# A nanobody against a Comamonas peptidylprolyl isomerase

The surface this nanobody covers on a Comamonas peptidylprolyl isomerase is a patch of strands and neighboring loops, where hydrophobic side chains mingle with polar and charged ones. Every structure and outcome here is computed, and none has been checked by experiment.

Target: MDINEHCVVALTWVLQDTLGEELDVLHEPAEFLVGGDDLLARIEQALQGHGPGAELALHLEPEEAFGDYDEKLLFLEPRAAFAPGIEEGMLIEAASLPADLATRLPAEHLYTVAQIYPEHVVLDGNHPLAGMALRIRLKVHAVRAASAEETERRSAGTGFFKLQD

Starting nanobody: EVQLVESGGGLVQAGGSLRLSCAASGFTIRRAIMTWYRQAPGKEREWVAAINGRGDTLYADSVKGRFTISRDNSKNTVYLQMNSLKPEDTAVYYCNVLIREAFRRYRDYWGQGTQVTVSS

Predicted complex (target, then binder):
Amino acid sequence: MDINEHCVVALTWVLQDTLGEELDVLHEPAEFLVGGDDLLARIEQALQGHGPGAELALHLEPEEAFGDYDEKLLFLEPRAAFAPGIEEGMLIEAASLPADLATRLPAEHLYTVAQIYPEHVVLDGNHPLAGMALRIRLKVHAVRAASAEETERRSAGTGFFKLQD
Amino acid sequence: EVQLVESGGGLVQAGGSLRLSCAASGFTIRRAIMTWYRQAPGKEREWVAAINGRGDTLYADSVKGRFTISRDNSKNTVYLQMNSLKPEDTAVYYCNVLIREAFRRYRDYWGQGTQVTVSS
């Protein structure tokens, strides 16, 4: 069956930055709805007309992926507001920020501790892949028709790109 | 390639003023945290001031009220206005940028520094 809108595709992939660093690897086939909310539009476009066994390699500019980096989501906050145990690279949900910060900073973001300085901390509320051009190699393992339920909810039940820890 | 070039240092009498510039290339300062540090002879490098892409600023207590960090995105340049200078402000001043270079990785880049000497 060739891929069209309203198909479910089983994919594996390797996601890399432009320097070849692996950012995410989907090792086991997972199902994604084409034409719904599961996949980036650029990936759906590239999948059209392909079938099981197809292997695709794509370059994605930021606007085709997770968007431009938004410098307004970088925050300078006093070091004293944070527990001593914070570390660079740590992810903090907005609700888990110190109370004063939680009321001032946008609530729908996951914050990365970007840098810790003696008197302040830099928080980054961008998607971890925002502003990045990406490479993805993906393989189509299976294609089936979407169910009415999957079409109505706009998903096969798997979210888009899961970042590995 | 990321490069930072400081300028505007020099000799000034106590109570005087001086403006430092940091011209950046290889990235846009609009997306970056820009920081000034200083290092006096025989002392550890000391954080002075920082500015983010939103224009938020933070200052070390020792310079608060006397120094002002600012930026000009059209010139890709960060400034440090230093007023009411004291002999203890004598140091080499360094510009620093924090860049997200990869997924969850951030790296500091440093300029070569500019000498500020405040005579008593």

Numbering runs sequentially along each chain and follows no antibody scheme. All changes are in the binder, and each mutant is compared with its parent, the best design up to that point.

## G53→D and R105→N

What follows from G53→D in CDR2 and R105→N in CDR3?

The mutant underperforms in silico, so the parent stays. G53 grazes target E71 and R105 grazes target E21, but the mutant has no reliable pose to compare. Placing an acid beside one glutamate and removing a positive charge beside another could both be unfavorable.

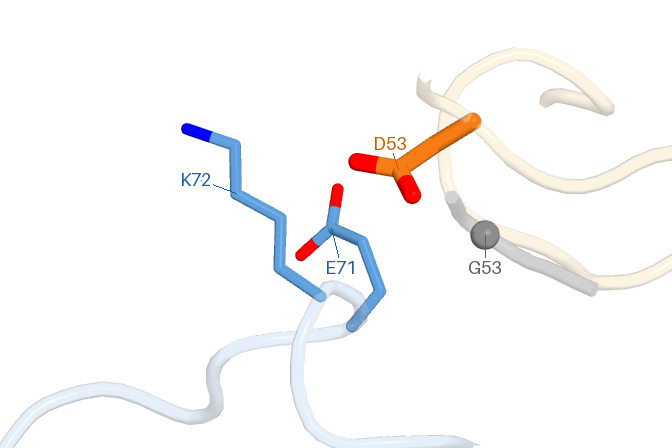
G53→D near target E71 and K72, with the old side chain gray, the new one orange and target residues blue. In every panel, a dashed line is a polar contact in that particular model; some don't hold up in repeat predictions, and the text doesn't count them.

## L58→M and L98→Y

How does the design fare with L58→M in CDR2 and L98→Y in CDR3?

The calculation disfavors the pair, and it is dropped. L58 rests against target L76 and H120, and L98 against target Q115 and V122. The mutant's placement is uncertain. Flexible methionine or bulky tyrosine may fit less well than leucine, but their effects cannot be separated.

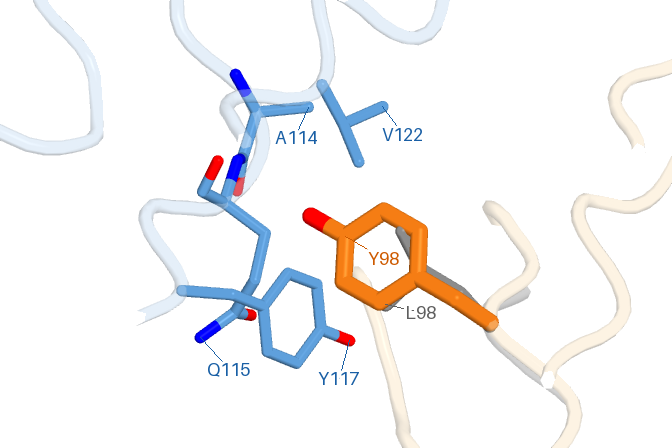
L98→Y with target A114, Q115, Y117 and V122.

## Y59→A and R100→Y

What happens with Y59→A in CDR2 and R100→Y in CDR3?

By the model, this mutant is less likely to bind, and the parent remains. Y59 has no lasting target contact, whereas R100 lies against target Y69 and hydrogen-bonds to the backbone of target H127, P128 and A130. No dependable pose emerges, but tyrosine probably cannot replace arginine's several hydrogen-bond donors.

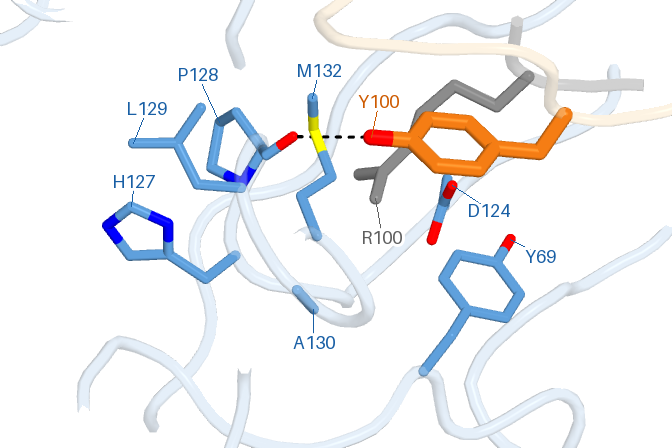
R100→Y with target Y69, D124, H127, P128, L129, A130 and M132.

## F103→Y and D108→E

What do F103→Y and D108→E, both in CDR3, bring?

The mutant outperforms its parent in silico and replaces it. Y103 keeps phenylalanine's contacts with target L23, P128 and L129 and also reaches target L163. D108 hydrogen-bonds to target Q115 and Y117; the longer E108 keeps only the Y117 bond but also leans on that residue, which binder Y37 stops touching. Extra reach at either position may explain the gain.

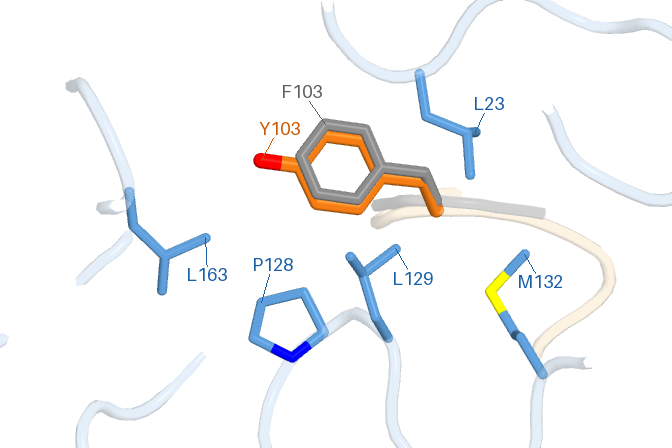
F103→Y with target L23, P128, L129, M132 and L163.

## I33→L and Y106→P

Where do I33→L in CDR1 and Y106→P in CDR3 lead?

The mutant is strongly disfavored by the calculation and is discarded. I33 sits on target L74, L76 and V122. Y106 covers target T112, A114 and D124 and hydrogen-bonds to D124. The model cannot place the mutant with confidence. Leucine stays hydrophobic, while proline removes the aromatic ring and hydroxyl and constrains the backbone, making it the likelier cause.

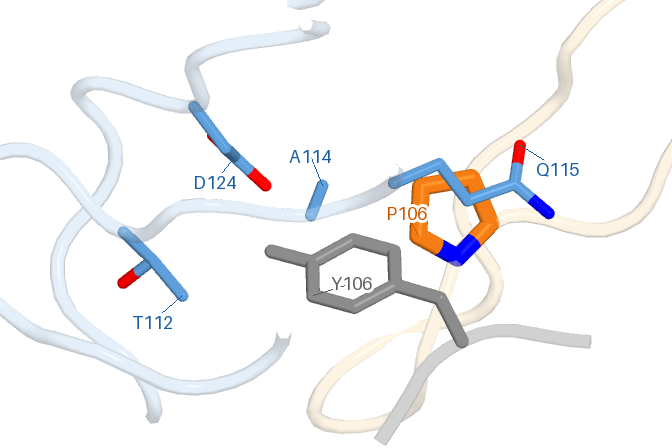
Y106→P with target T112, A114, Q115 and D124.

## I33→V and R105→H

How do I33→V in CDR1 and R105→H in CDR3 compare with the parent?

The calculation finds little difference, so the parent is kept. The smaller V33 still meets target L74, L76 and V122. H105 loses the salt bridge that R105 makes with target E21 in this parent, while binder R31 gains contact with target E71. The bridge appears dispensable here.

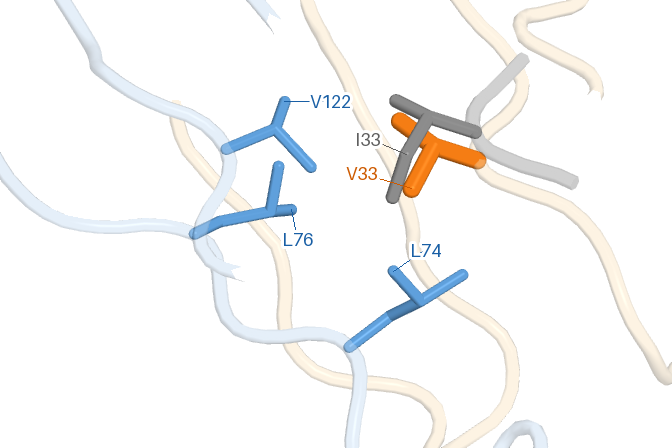
I33→V with target L74, L76 and V122.

## R54→E and Y106→V

What is the effect of R54→E in CDR2 with Y106→V in CDR3?

The mutant is much less likely to bind, by the model, and is set aside. R54 lies along target K72 and F75, and glutamate would bring negative charge toward target D70 and E71. Valine can neither match Y106's coverage nor hydrogen-bond to target D124. With no trustworthy pose, both explanations remain inferences.

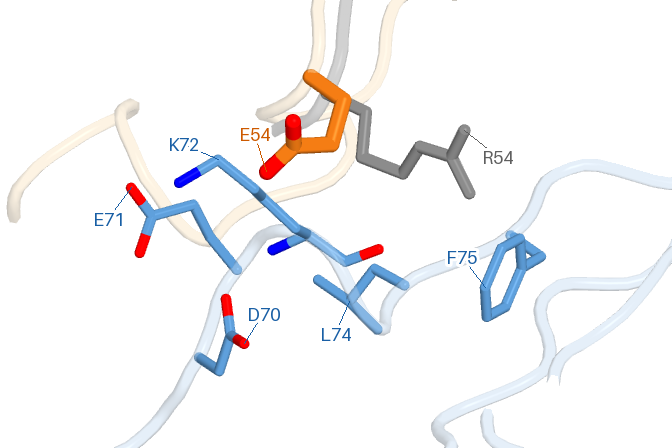
R54→E, with the mutant laid onto the parent's pose, beside target D70, E71, K72, L74 and F75.

## L98→N and R100→M

What comes of L98→N and R100→M in CDR3?

This pair underperforms badly in silico, leaving the parent in place. L98 contacts target A114, Q115 and V122, a partly nonpolar spot that may suit asparagine poorly. Methionine is long, but cannot donate R100's hydrogen bonds to the backbone of target H127, P128 and A130. The mutant's pose is unresolved, and either loss could matter.

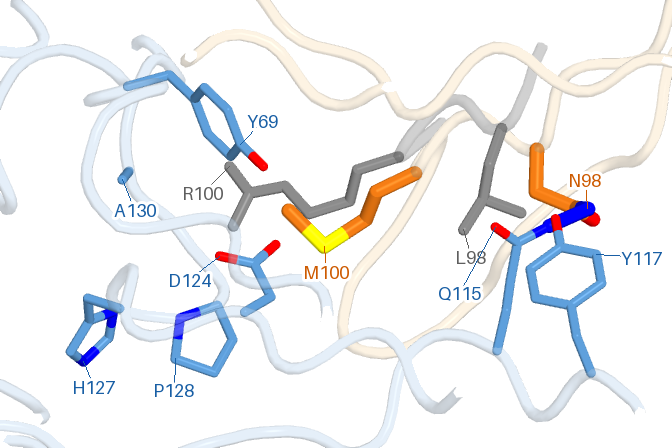
R100→M and L98→N with target Y69, Q115, Y117, D124, H127, P128 and A130.

## A32→G and N52→T

How does the model respond to A32→G in CDR1 and N52→T in CDR2?

It favors the mutant, which becomes the parent. A32 only brushes target L74, and G32 has no persistent contact. T52 keeps asparagine's contact with target L76 but gives up its hydrogen bond to the backbone of target L74. The contacts do not explain the improvement.

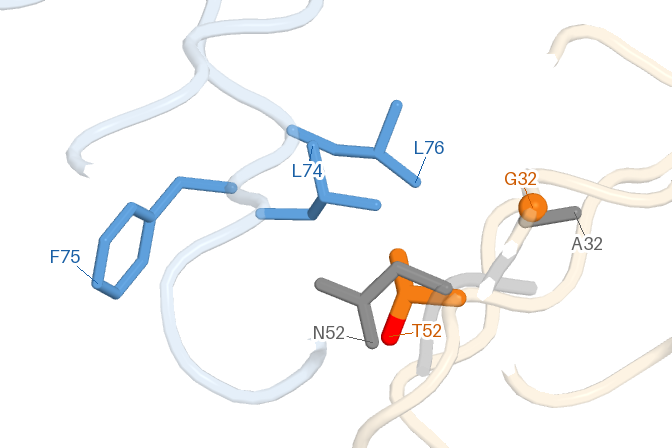
N52→T and A32→G with target L74, F75 and L76.

## L58→H and L98→V

What results from L58→H in CDR2 and L98→V in CDR3?

The two designs perform about equally in silico, and the parent stands. Position 58 trades target H120 for L76, which binder T52 no longer touches. V98 keeps target Q115 and exchanges V122 for Y117, while binder N96 gains a hydrogen bond to that tyrosine. These trades seem to balance, suggesting that a compact hydrophobic residue suffices at 98.

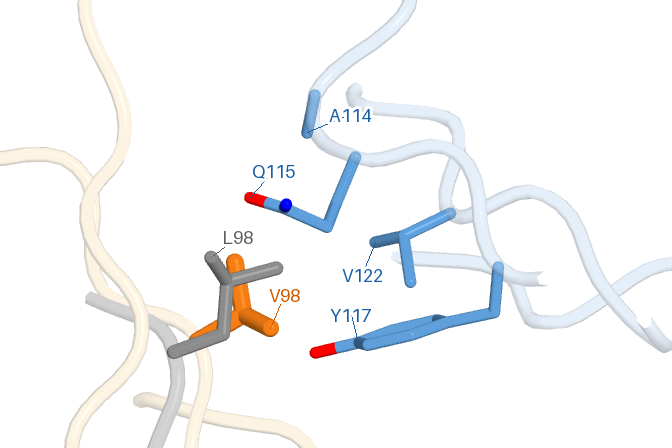
L98→V with target A114, Q115, Y117 and V122.

## I33→W and E108→T

How does I33→W in CDR1 fare alongside E108→T in CDR3?

The calculation disfavors them heavily, and neither is kept. W33 adds target L76 to isoleucine's contacts with L74 and V122. T108 hydrogen-bonds to target Q115, which E108 only skims in this parent. Binder Y37 regains target Y117, and binder T52 loses target L76. The contacts hardly account for so large a decline, though tryptophan may be too bulky here.

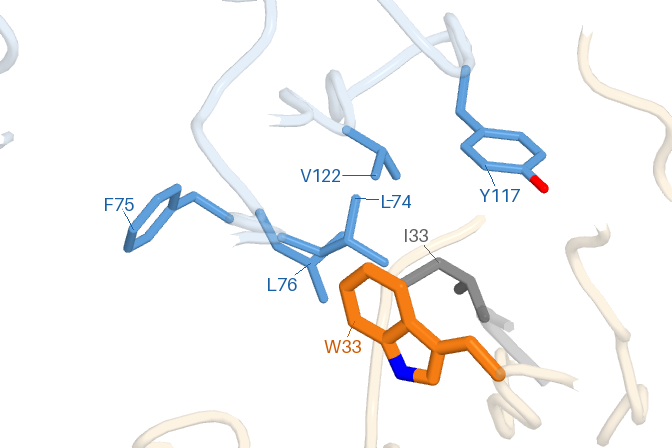
I33→W with target L74, F75, L76, Y117 and V122.

## R31→D and R100→N

What happens with R31→D in CDR1 and R100→N in CDR3?

Binding is less likely, by the model, so the parent is retained. R31 rests on target Y69, whereas D31 puts negative charge near target E71. N100 still touches target Y69 and hydrogen-bonds to target D124, but loses arginine's backbone bonds. Binder W47 gains a hydrogen bond to target H120, and binder Y103 loses target P128. Repulsion and the lost bonds are both plausible causes.

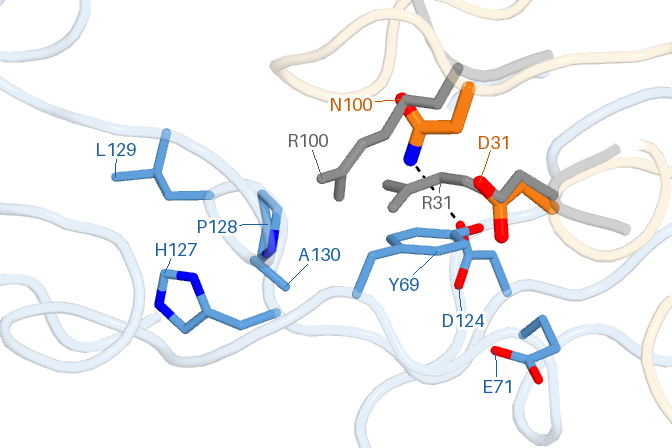
R100→N and R31→D with target Y69, E71, D124, H127, P128, L129 and A130.

## R31→V and I33→L

What do R31→V and I33→L do together in CDR1?

The mutant outperforms the parent in silico and takes its place. V31 leaves target Y69 and just brushes target E71, while binder I29 settles against Y69. L33 keeps target V122 and swaps L74 for L76, and binder R104 gains target T112. The loop may seat better on these hydrophobic side chains, though neither change can be credited alone.

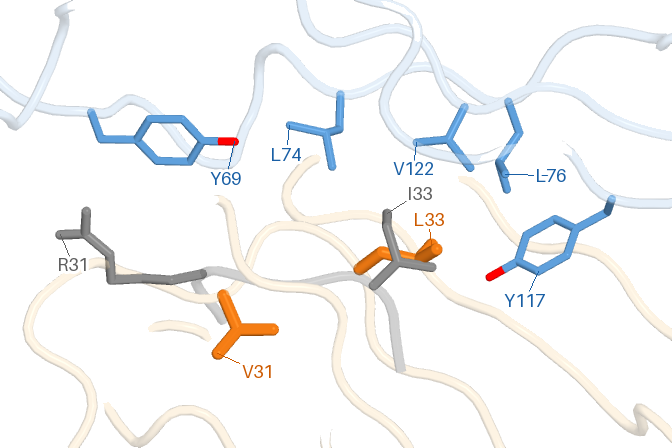
I33→L and R31→V with target Y69, L74, L76, Y117 and V122.

## A102→E and R104→G

Where do A102→E and R104→G in CDR3 leave the design?

It is far less likely to bind, by the model, and the parent stays. R104 hydrogen-bonds to the backbone of target G89, lies on target L91 and T112, and forms a salt bridge with target D165. Glycine merely grazes target P128. A102 has no stable contact, but E102 approaches the like-charged target D17. Binder I29 also loses target Y69, and binder Y103 loses target P128. Lost anchoring and repulsion may add up.

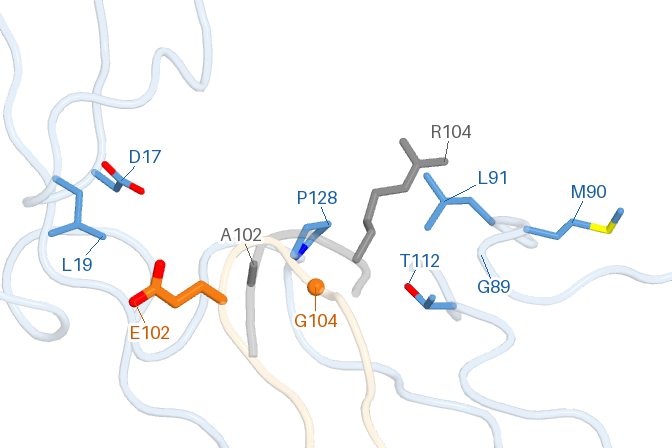
R104→G and A102→E with target D17, L19, G89, M90, L91, T112 and P128.

## T52→N and R104→G

What if R104→G in CDR3 is paired with T52→N in CDR2?

The mutant underperforms in silico and is not adopted. N52 recovers its bond to the backbone of target L74 in place of threonine's contact with L76. G104 holds none of arginine's contacts, binder I29 loses target Y69, and binder Y106 loses target T112. Both mutants lacking R104 decline, which points to that arginine without isolating it.

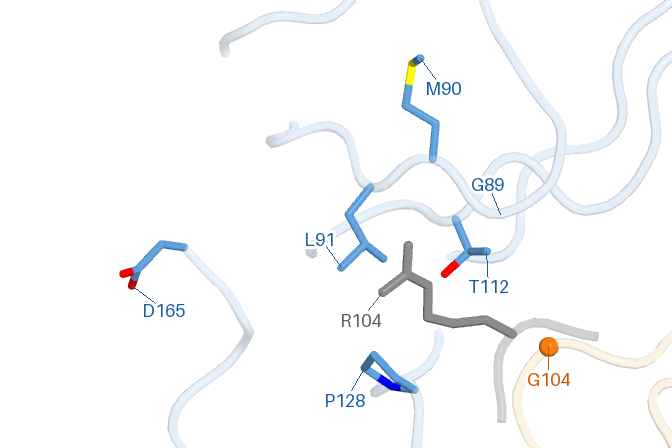
R104→G with target G89, M90, L91, T112, P128 and D165.

## Y103→L and R105→D

How do Y103→L and R105→D in CDR3 perform?

They are strongly disfavored by the calculation and go no further. L103 keeps target P128 and L129 but misses L23, and D105 loses the salt bridge to target E21. Binder L58 gains target L76, while binder I29 and Y106 lose target Y69 and T112, respectively. Since histidine is tolerated at 105, the missing ring or the added negative charge seems likelier to matter than the bridge.

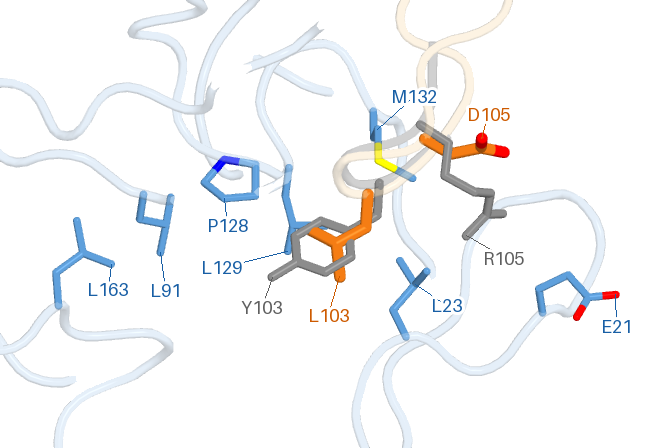
Y103→L and R105→D with target E21, L23, L91, P128, L129, M132 and L163.

## R54→M and E101→D

What follows from R54→M in CDR2 and E101→D in CDR3?

By the model, binding is about as likely as before, so the parent is kept. M54 holds target K72 but loses F75, and neither acid at 101 makes a lasting contact. Binder Y103 shifts from target L23 and P128 to D17 and L19, hydrogen-bonding to T18, while binder I29 leaves target Y69. Position 54 apparently can do without a positive charge.

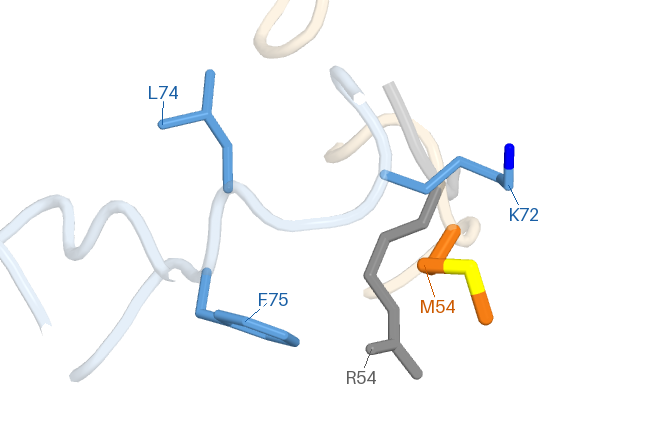
R54→M with target K72, L74 and F75.

## What this target wants

The best design carries R31→V, A32→G, I33→L, N52→T, F103→Y and D108→E. It far outperforms the starting nanobody in silico, and its predicted interface is moderately confident.

Final nanobody: EVQLVESGGGLVQAGGSLRLSCAASGFTIRVGLMTWYRQAPGKEREWVAAITGRGDTLYADSVKGRFTISRDNSKNTVYLQMNSLKPEDTAVYYCNVLIREAYRRYREYWGQGTQVTVSS

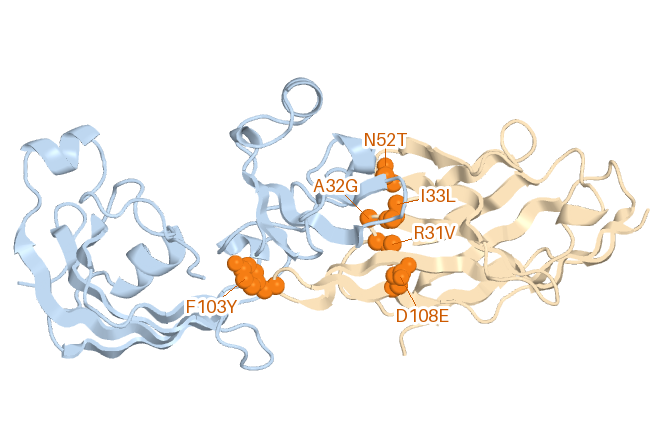
The whole final complex, with the target pale blue, the binder pale orange and side chains that differ from the start as orange spheres.

Because changes come in pairs, preferences at single positions are inferred. The predictions favor an interface carried mainly by CDR3. Binder R100 donates hydrogen bonds to the backbone of target H127, P128 and A130, and binder R104 spans target G89, L91, T112 and D165. An aromatic residue at 103 covers target L23, P128 and L129, while tyrosine at 106 covers target T112 and A114 and bonds to D124. Every mutant that replaces either arginine or removes either ring underperforms.

Around target L76 and V122, the predictions favor modest aliphatic side chains: leucine, isoleucine or valine at binder 33, and leucine or valine at 98. Binder I29 on target Y69 and T52 on target L76 extend this packing, while positions 54, 58 and 105 allow some variation.

The calculations suggest avoiding large aromatics at binder 33 and 98, asparagine at 98, and new acids at 31, 53, 54, 102 and 105, which lie near the target's own acidic residues.